Researcher: The target is a nucleotidyltransferase from Bifidobacterium oedipodis, possibly a single domain of it.

Target sequence: METQEDQRVDDGMTLTPAPIAQIARPIARANGICQLYLFGSRANGNANPDSDVDFLYSVDQNTNRVTSVREFRQALRDALGTDVDLVRKDYLTEPIENPLAALQRDLFVSNIMSHKVYRILPQEGADNE

Starting minibinder sequence: SDPSLEQFKAWLKKNDLERVKAQLEILLILYRQAKADGKRYLARFYKPKIEAARKAIAEKEGQ

Here is the predicted structure of the unmutated complex.
Amino acid sequence: METQEDQRVDDGMTLTPAPIAQIARPIARANGICQLYLFGSRANGNANPDSDVDFLYSVDQNTNRVTSVREFRQALRDALGTDVDLVRKDYLTEPIENPLAALQRDLFVSNIMSHKVYRILPQEGADNE
Amino acid sequence: SDPSLEQFKAWLKKNDLERVKAQLEILLILYRQAKADGKRYLARFYKPKIEAARKAIAEKEGQ
């Protein structure tokens, strides 16, 4: 495998999961996000500075807050300095009536579960509120 | 070496031409929606499956 010495410097950050989590966690909390997971190339060590940052998320349904997914994505893009994709965690489990679409969802779940996923929220050891 | 793609390829082999064509139609719809919505991870996820379905159709039609 090629070493990490080939990183791109002018973007300012070759973000690994820990810095991504430190940046994203307070933004997610401010936007009513109760679960947040990093997946994709940033979670797997395959990323370069221009790679998207891919998150699974869920919204706290027990609050009266209205979450704007667009505003949440933009805040993450601004803070991380690269583009962000958000996938609702509910997509992984929600009933899908069309069996053709259900197959593709099941394959998507299989893909996610066969690779590394980093949990950002809830924070391990920090659920003492 | 994406296990989800290999699972789909196995499904393509086991299913008849009509089923495979139906799956390609849904994949194209899902892909276009993902691109229009800026959901690039989903678009990247669907694209190799579209290619695999097209290949399977060509193979079954050439039998």
């Amino acid at each position: 495998m090629e070493t990490q010495e080939d990183q791109r410097v002018d973007d300012g950050m070759t973000l690994t999961p820990a810095p991504i989590a430190q940046i994203a966690r307070p933004i997610a909390r401010a936007n009513g996000i109760c679960q947040l997971y990093l997946f994709g190339s940033r979670a797997n060590g395959n990323a370069n500075p221009d790679s998207d940052v891919d998150f699974l998320y869920s919204v706290d349904q027990n609050t009266n807050r209205v979450t704007s997914v667009r505003e949440f994505r933009q805040a993450l893009r601004d803070a991380l300095g690269t583009d962000v994709d958000l996938v609702r965690k509910d997509y992984l489990t929600e009933p899908i009536e069309n069996p053709l679409a259900a197959l593709q969802r099941d394959l998507f779940v299989s893909n996610i579960m066969s690779h590394k996923v980093y949990r950002i929220l809830p924070q391990e050891g920090a659920d003492n509120e | 070496s994406d296990p989800s793609l290999e699972q789909f390829k196995a499904w393509l082999k086991k299913n008849d031409l009509e089923r495979v064509k139906a799956q390609l139609e849904i994949l194209l719809i899902l892909y276009r929606q993902a691109k229009a919505d800026g959901k690039r991870y989903l678009a990247r996820f669907y694209k190799p499956k579209i290619e695999a379905a097209r290949k399977a159709i060509a193979e079954k039609e050439g039998q």

Modeller: All structures and binding outcomes here are predictions from modelled complexes, not measurements.

Researcher: The binder's Arg40 forms salt bridges with the target's Asp52 and Asp83, and its Phe45 rests on the target's Leu107, Phe108 and Asn111. What happens to predicted binding with R40Q and F45M?

Modeller: It gets much weaker, so the starting design remains the running best. The mutant has no reliable placement on the target. Losing a charge and an aromatic ring could each contribute.

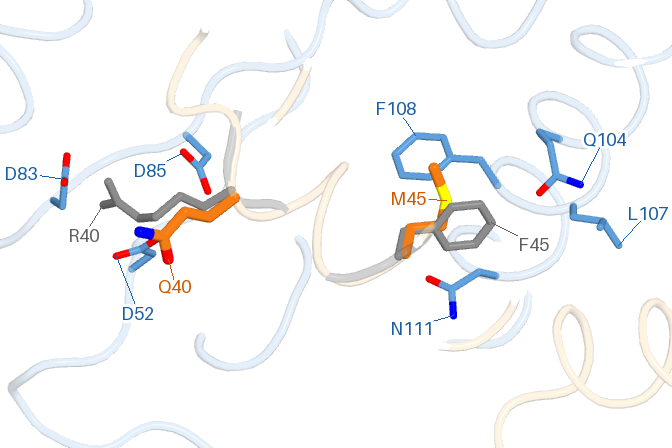
R40Q and F45M, overlaid on the earlier pose near Asp52, Asp83 and Phe108, with old side chains gray, new ones orange and target residues blue. In every panel, a dashed line is a polar contact in that particular model; only those that persist from model to model count as bonds in the text.

Researcher: Take Arg40 again, with binder Tyr46, which grazes the target's Tyr91 and Gln104. Classify the predicted effect of R40K and Y46H on binding.

Modeller: Increased, and this becomes the running best. Lys40 keeps the salt bridge to Asp83, while His46 only brushes Gln104. Lysine preserves a positive charge beside acidic residues, but the contacts don't explain the gain.

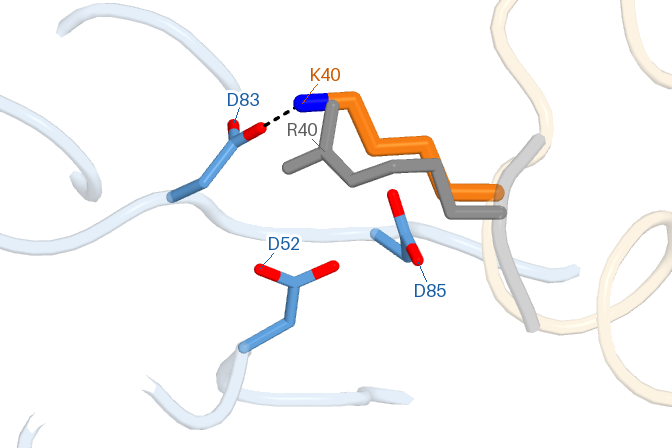
R40K beside the target's Asp52, Asp83 and Asp85.

Researcher: Binder Asp16 has no lasting target contact, and Lys49 leans on the target's Leu107. Would D16S with K49H leave predicted binding unaffected?

Modeller: No, it would rise, and both swaps carry forward. Ser16 stays off the interface. His49 keeps Leu107 and adds a hydrogen bond to the target's Gln104, a plausible source of the gain, although binder Gln23 trades its own bond to Gln104 for one to the target's Leu100 backbone.

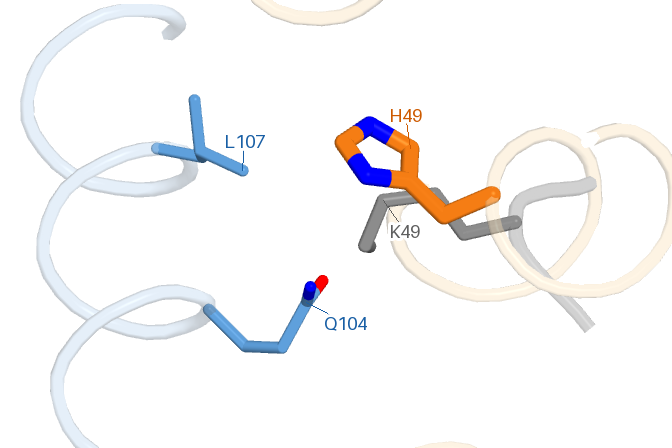
K49H with the target's Gln104 and Leu107.

Researcher: Binder Leu27 also lies against that Gln104. What does the model expect from L27Y together with H49L?

Modeller: Far weaker binding, so we keep neither. No convincing complex emerges. Leucine cannot make histidine's hydrogen bond, and tyrosine may crowd the space around Gln104.

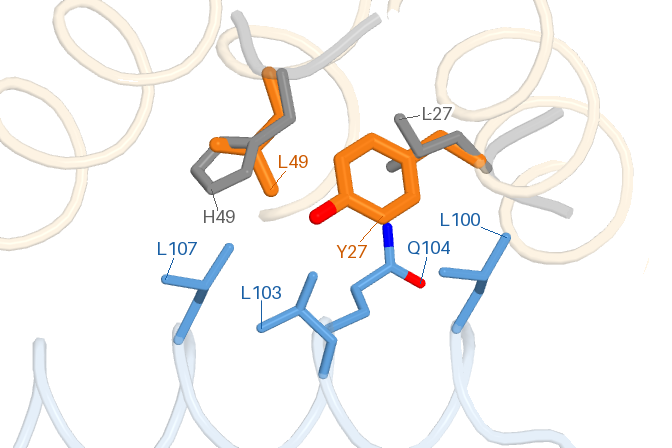
L27Y and H49L near the target's Leu100, Leu103, Gln104 and Leu107.

Researcher: Binder Gln23 touches the target's Leu100 and bonds to its backbone, while Gly38, in a loop, skims the target's Asp85. How would you classify Q23A with G38H?

Modeller: Predicted binding is about unchanged, and the running best stands. Ala23 still touches Leu100 without the hydrogen bond, and His38 meets the target's Arg73. That bond may be dispensable, or offset by new contacts, including hydrogen bonds from binder Ser4 to the target's backbone.

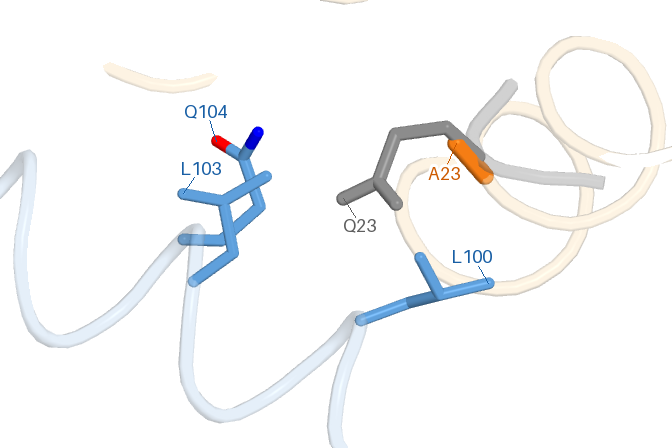
Q23A beside the target's Leu100, Leu103 and Gln104.

Researcher: Binder Asp2 hydrogen-bonds to the target's Asn111, Leu27 meets its Gln104, and Leu42 its Phe108. Is it true that D2E, L27S and L42Y would leave computed binding alone?

Modeller: No, it would drop, so they are set aside. Glu2 bonds to the target's His115 instead, and Ser27 hardly reaches Gln104. Tyr42 keeps Phe108 and adds a hydrogen bond to the target's Tyr91, apparently too little to compensate.

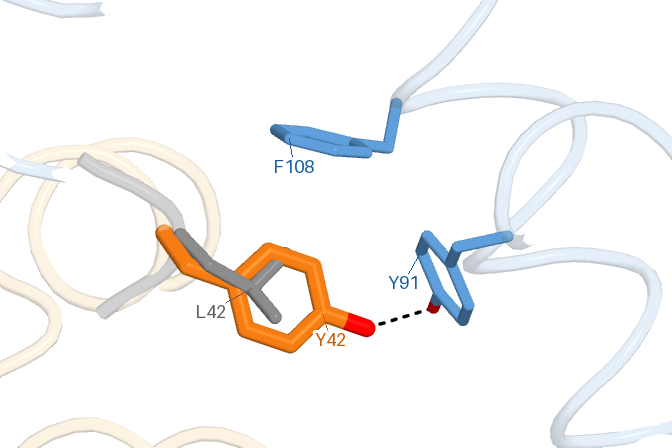
L42Y with the target's Tyr91 and Phe108.

Researcher: Binder Ile26 covers the target's Leu100 and Ala101. Tyr41 nestles against its Phe39, Gly40, Asp54 and Phe108 and hydrogen-bonds to Asp85 and Asn111, with Phe45 also on Phe108. What happens with I26L, Y41K and F45I?

Modeller: Predicted binding falls sharply, and none is kept. The model cannot settle on a bound arrangement. Removing both rings around Phe108 is the likeliest cause, though the swaps can't be separated.

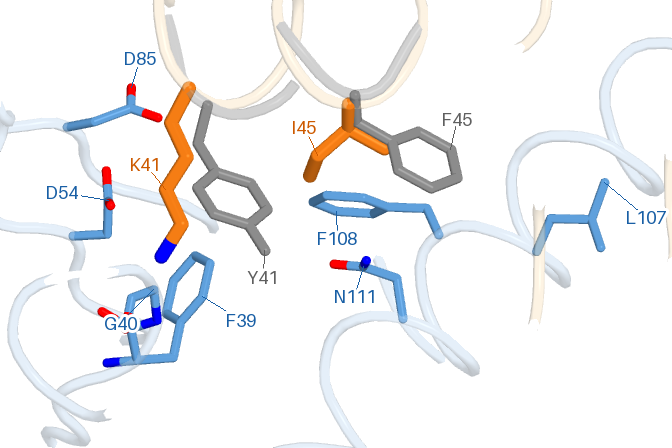
Y41K and F45I, overlaid on the earlier pose near the target's Phe39, Asp54, Phe108 and Asn111.

Researcher: Binder Trp11 touches the target's Leu103, and Lys39 just reaches its Asp85. In the running best, Lys40 pairs with both Asp52 and Asp83. Classify W11V, K39R and K40N.

Modeller: Decreased, by prediction, so the running best holds. Val11 loses Leu103, and Arg39 remains marginal. Asn40 hydrogen-bonds to Asp83 and keeps the backbone bond to Asp85, but a neutral amide cannot form salt bridges. The lost packing and lost charge pairing may both matter.

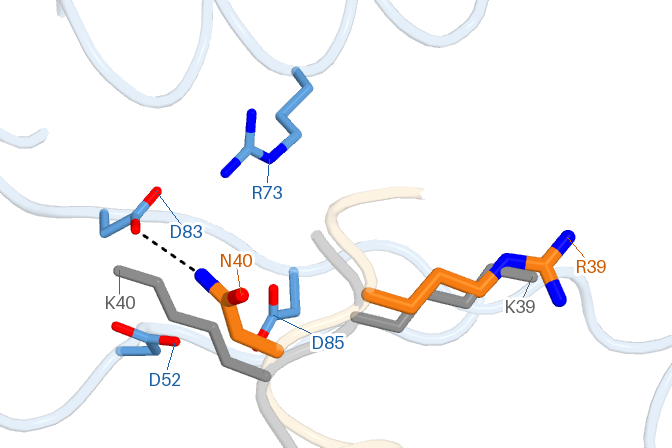
K40N and K39R near the target's Asp52, Arg73, Asp83 and Asp85.

Researcher: Binder Phe8 sits on the target's Leu107, and Ile26 on its Leu100 and Ala101. Would F8I with I26A leave predicted binding as it is?

Modeller: No, it would drop a long way, and we discard both. Ile8 still reaches Leu107, but Ala26 loses Ala101, and binder Gln23 loses its bond to the Leu100 backbone. The smaller side chains probably cover this hydrophobic surface less well.

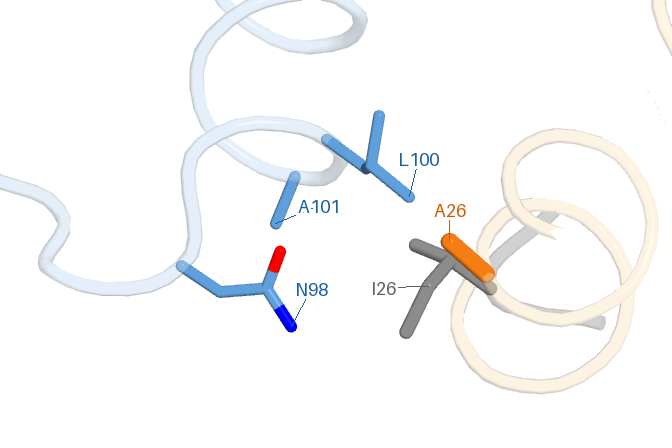
I26A beside the target's Asn98, Leu100 and Ala101.

Researcher: What happens if we pair D2E with I26Y, changing the binder residues on the target's Asn111 and on its Leu100 and Ala101?

Modeller: Modelled binding gets weaker, so neither stays. Glu2 again switches to the target's His115. Tyr26 keeps both contacts and adds Gln104, yet binder His49 loses Gln104 and Leu107, and Lys40 loses its salt bridge to Asp52. The larger ring may shift the binder's seating.

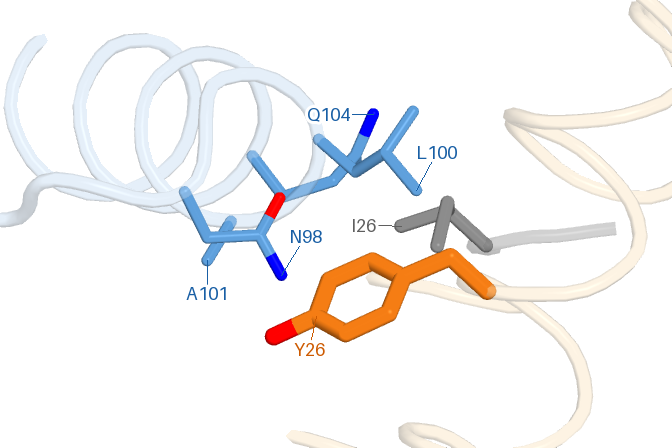
I26Y with the target's Asn98, Leu100, Ala101 and Gln104.

Researcher: Binder Ile26 lies on the target's Leu100 and Ala101, and Leu42 on its Phe108. Classify the expected effect of I26V with L42Q.

Modeller: Essentially unchanged, with no change of running best. Val26 holds both contacts, and Gln42 still lies on Phe108. Valine's similar branched shape seems sufficient, and position 42 appears to tolerate a polar side chain.

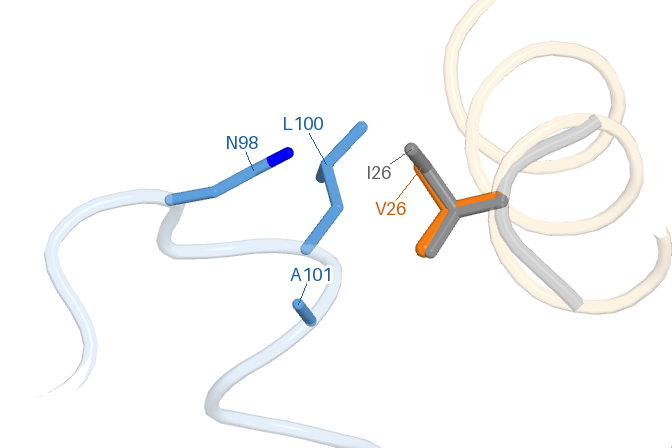
I26V near the target's Asn98, Leu100 and Ala101.

Researcher: Binder Lys13 and Pro48 make no persistent target contacts, while Leu27 meets the target's Gln104. Is predicted binding unaffected by K13R, L27V and P48K?

Modeller: No, it rises, giving a new running best. Val27 keeps Gln104, and Arg13 and Lys48 stay clear of the target. Binder Gln23 regains its hydrogen bond to Gln104, and Tyr41 now also presses against the target's Asn111. Valine may leave more room, and removing proline may steady the third helix, but neither is isolated.

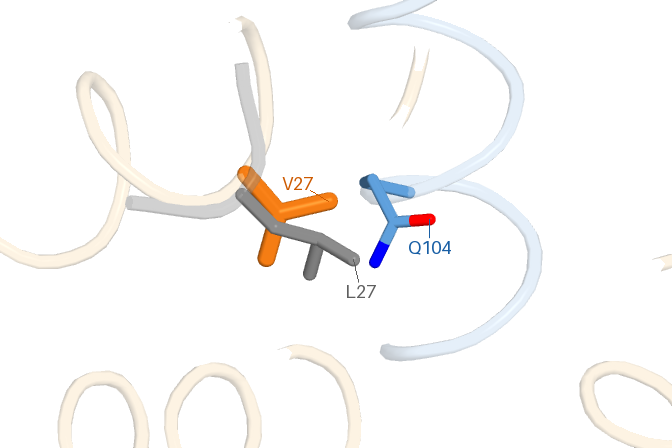
L27V against the target's Gln104.

Researcher: Binder Asp2 still bonds to the target's Asn111, and Phe8 touches its Leu107. What is predicted for D2N with F8E?

Modeller: Binding weakens, and both are dropped. Asn2 loses that bond and only skirts the target's Ser114 and His115. Glu8 still touches Leu107, but a carboxylate is probably a poor partner for leucine. Binder His49 also loses its hydrogen bond to the target's Gln104.

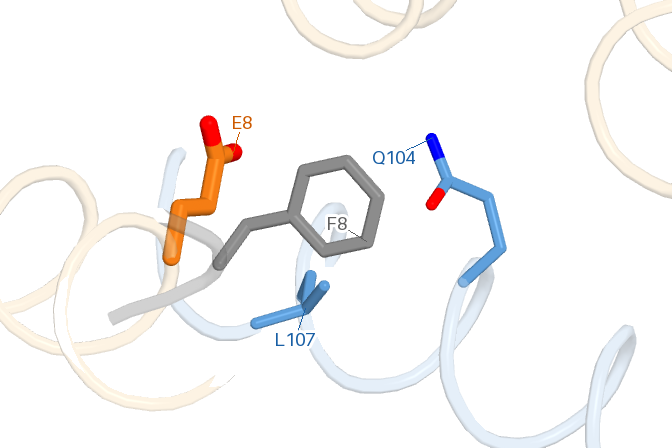
F8E near the target's Gln104 and Leu107.

Researcher: Binder Leu30 contacts the target's Ala101 and Gln104, Asp2 its Asn111, and Phe45 its Leu107, Phe108 and Asn111. Classify D2K, L30N and F45M.

Modeller: Greatly decreased in the prediction, so nothing carries forward. The binder finds no dependable position. A reversed charge, a polar replacement for leucine and a missing ring could each be responsible.

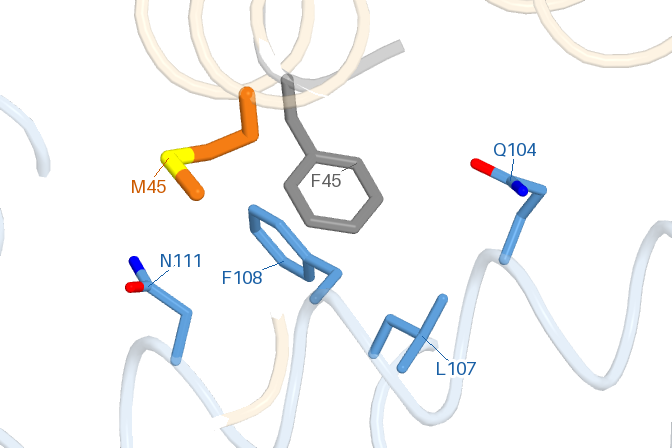
F45M with the target's Gln104, Leu107, Phe108 and Asn111.

Researcher: Binder Gly38 is just within reach of the target's Arg73 and Asp85, and Phe45 has those same contacts. Would G38K with F45W leave modelled binding unaffected?

Modeller: No, it would fall steeply, and the running best stays. Lys38 remains peripheral. Trp45 keeps phenylalanine's contacts and adds the target's Gln104, while binder Tyr41 loses its packing against Asn111. The contacts hardly explain so large a drop, but this site may need phenylalanine's particular shape.

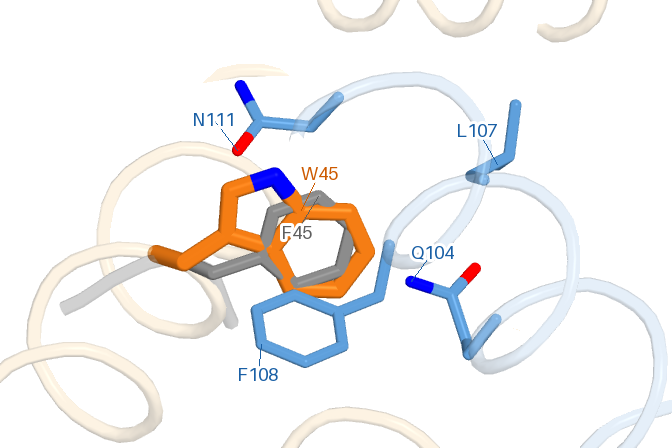
F45W among the target's Gln104, Leu107, Phe108 and Asn111.

Researcher: On the binder's first helix, Phe8 meets the target's Leu107 and Trp11 its Leu103. What happens with F8I and W11F?

Modeller: Binding is predicted to weaken, so we keep the originals. Neither new residue holds a consistent target contact. Both remain hydrophobic, which suggests that reach matters too.

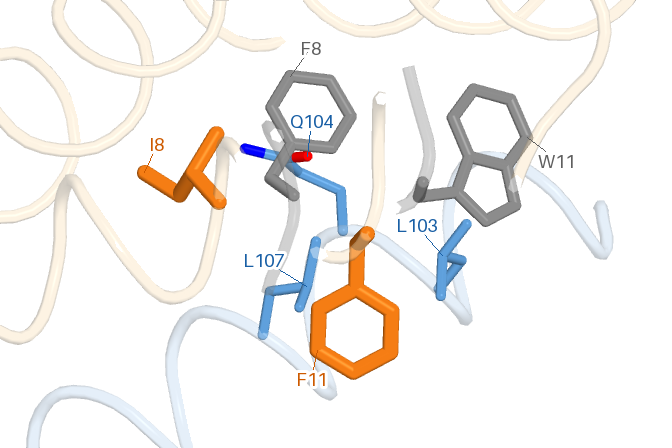
F8I and W11F near the target's Leu103, Gln104 and Leu107.

Researcher: Binder Gln23 hydrogen-bonds to the target's Leu100 backbone and to Gln104, which Val27 also touches. Classify the predicted effect of Q23F with V27D.

Modeller: Strongly decreased, and neither is adopted. Phe23 contacts the target's Leu100, Leu103 and Gln104 but makes neither hydrogen bond, while Asp27 gains one to Gln104. Crowding by the ring, or partly burying a charge, may outweigh those contacts.

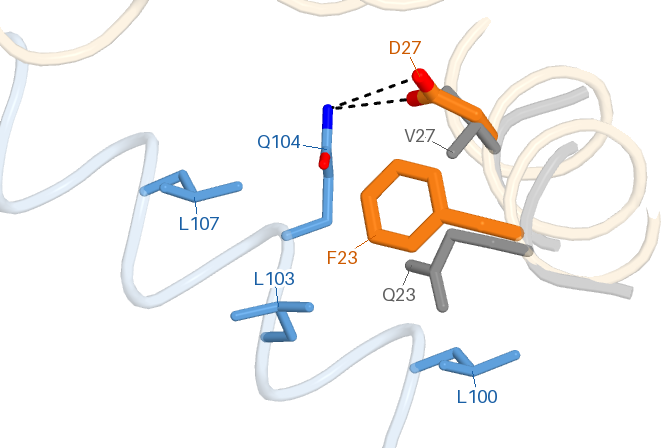
Q23F and V27D beside the target's Leu100, Leu103, Gln104 and Leu107.

Researcher: Which design comes out best overall?

Modeller: The one carrying K13R, D16S, L27V, R40K, Y46H, P48K and K49H. It has a confidently modelled interface and is predicted to bind far better than the start.

Its sequence: SDPSLEQFKAWLRKNSLERVKAQLEIVLILYRQAKADGKKYLARFHKKHIEAARKAIAEKEGQ

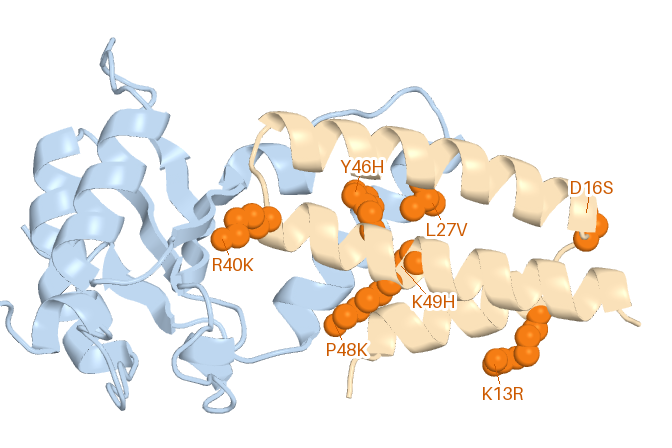
The final complex, with the target pale blue, the binder pale orange and side chains that differ from the start as orange spheres.

Researcher: What does this target want from a binder?

Modeller: The swaps came in groups, so single positions are inferences. The predictions favor aromatic Tyr41 and Phe45 around the target's Phe108 and Asn111. Every mutant replacing Phe45 fares far worse, even with tryptophan. They also favor positive side chains, Lys40 and Arg44, facing the target's acidic patch around Asp52 and Asp83.

Along the target helix from Leu100 to Asn111, they favor large aromatics at binder positions 8 and 11, isoleucine or valine at 26, and compact hydrophobics at 27 and 30. Hydrogen bonds complete the fit, from His49 and the more replaceable Gln23 to the target's Gln104, and from Asp2 to its Asn111.

The predictions argue against neutralizing binder position 40, replacing Asp2, shrinking the aromatics, adding acids at 8 or 27, or putting bulky rings at 23, 26 or 27.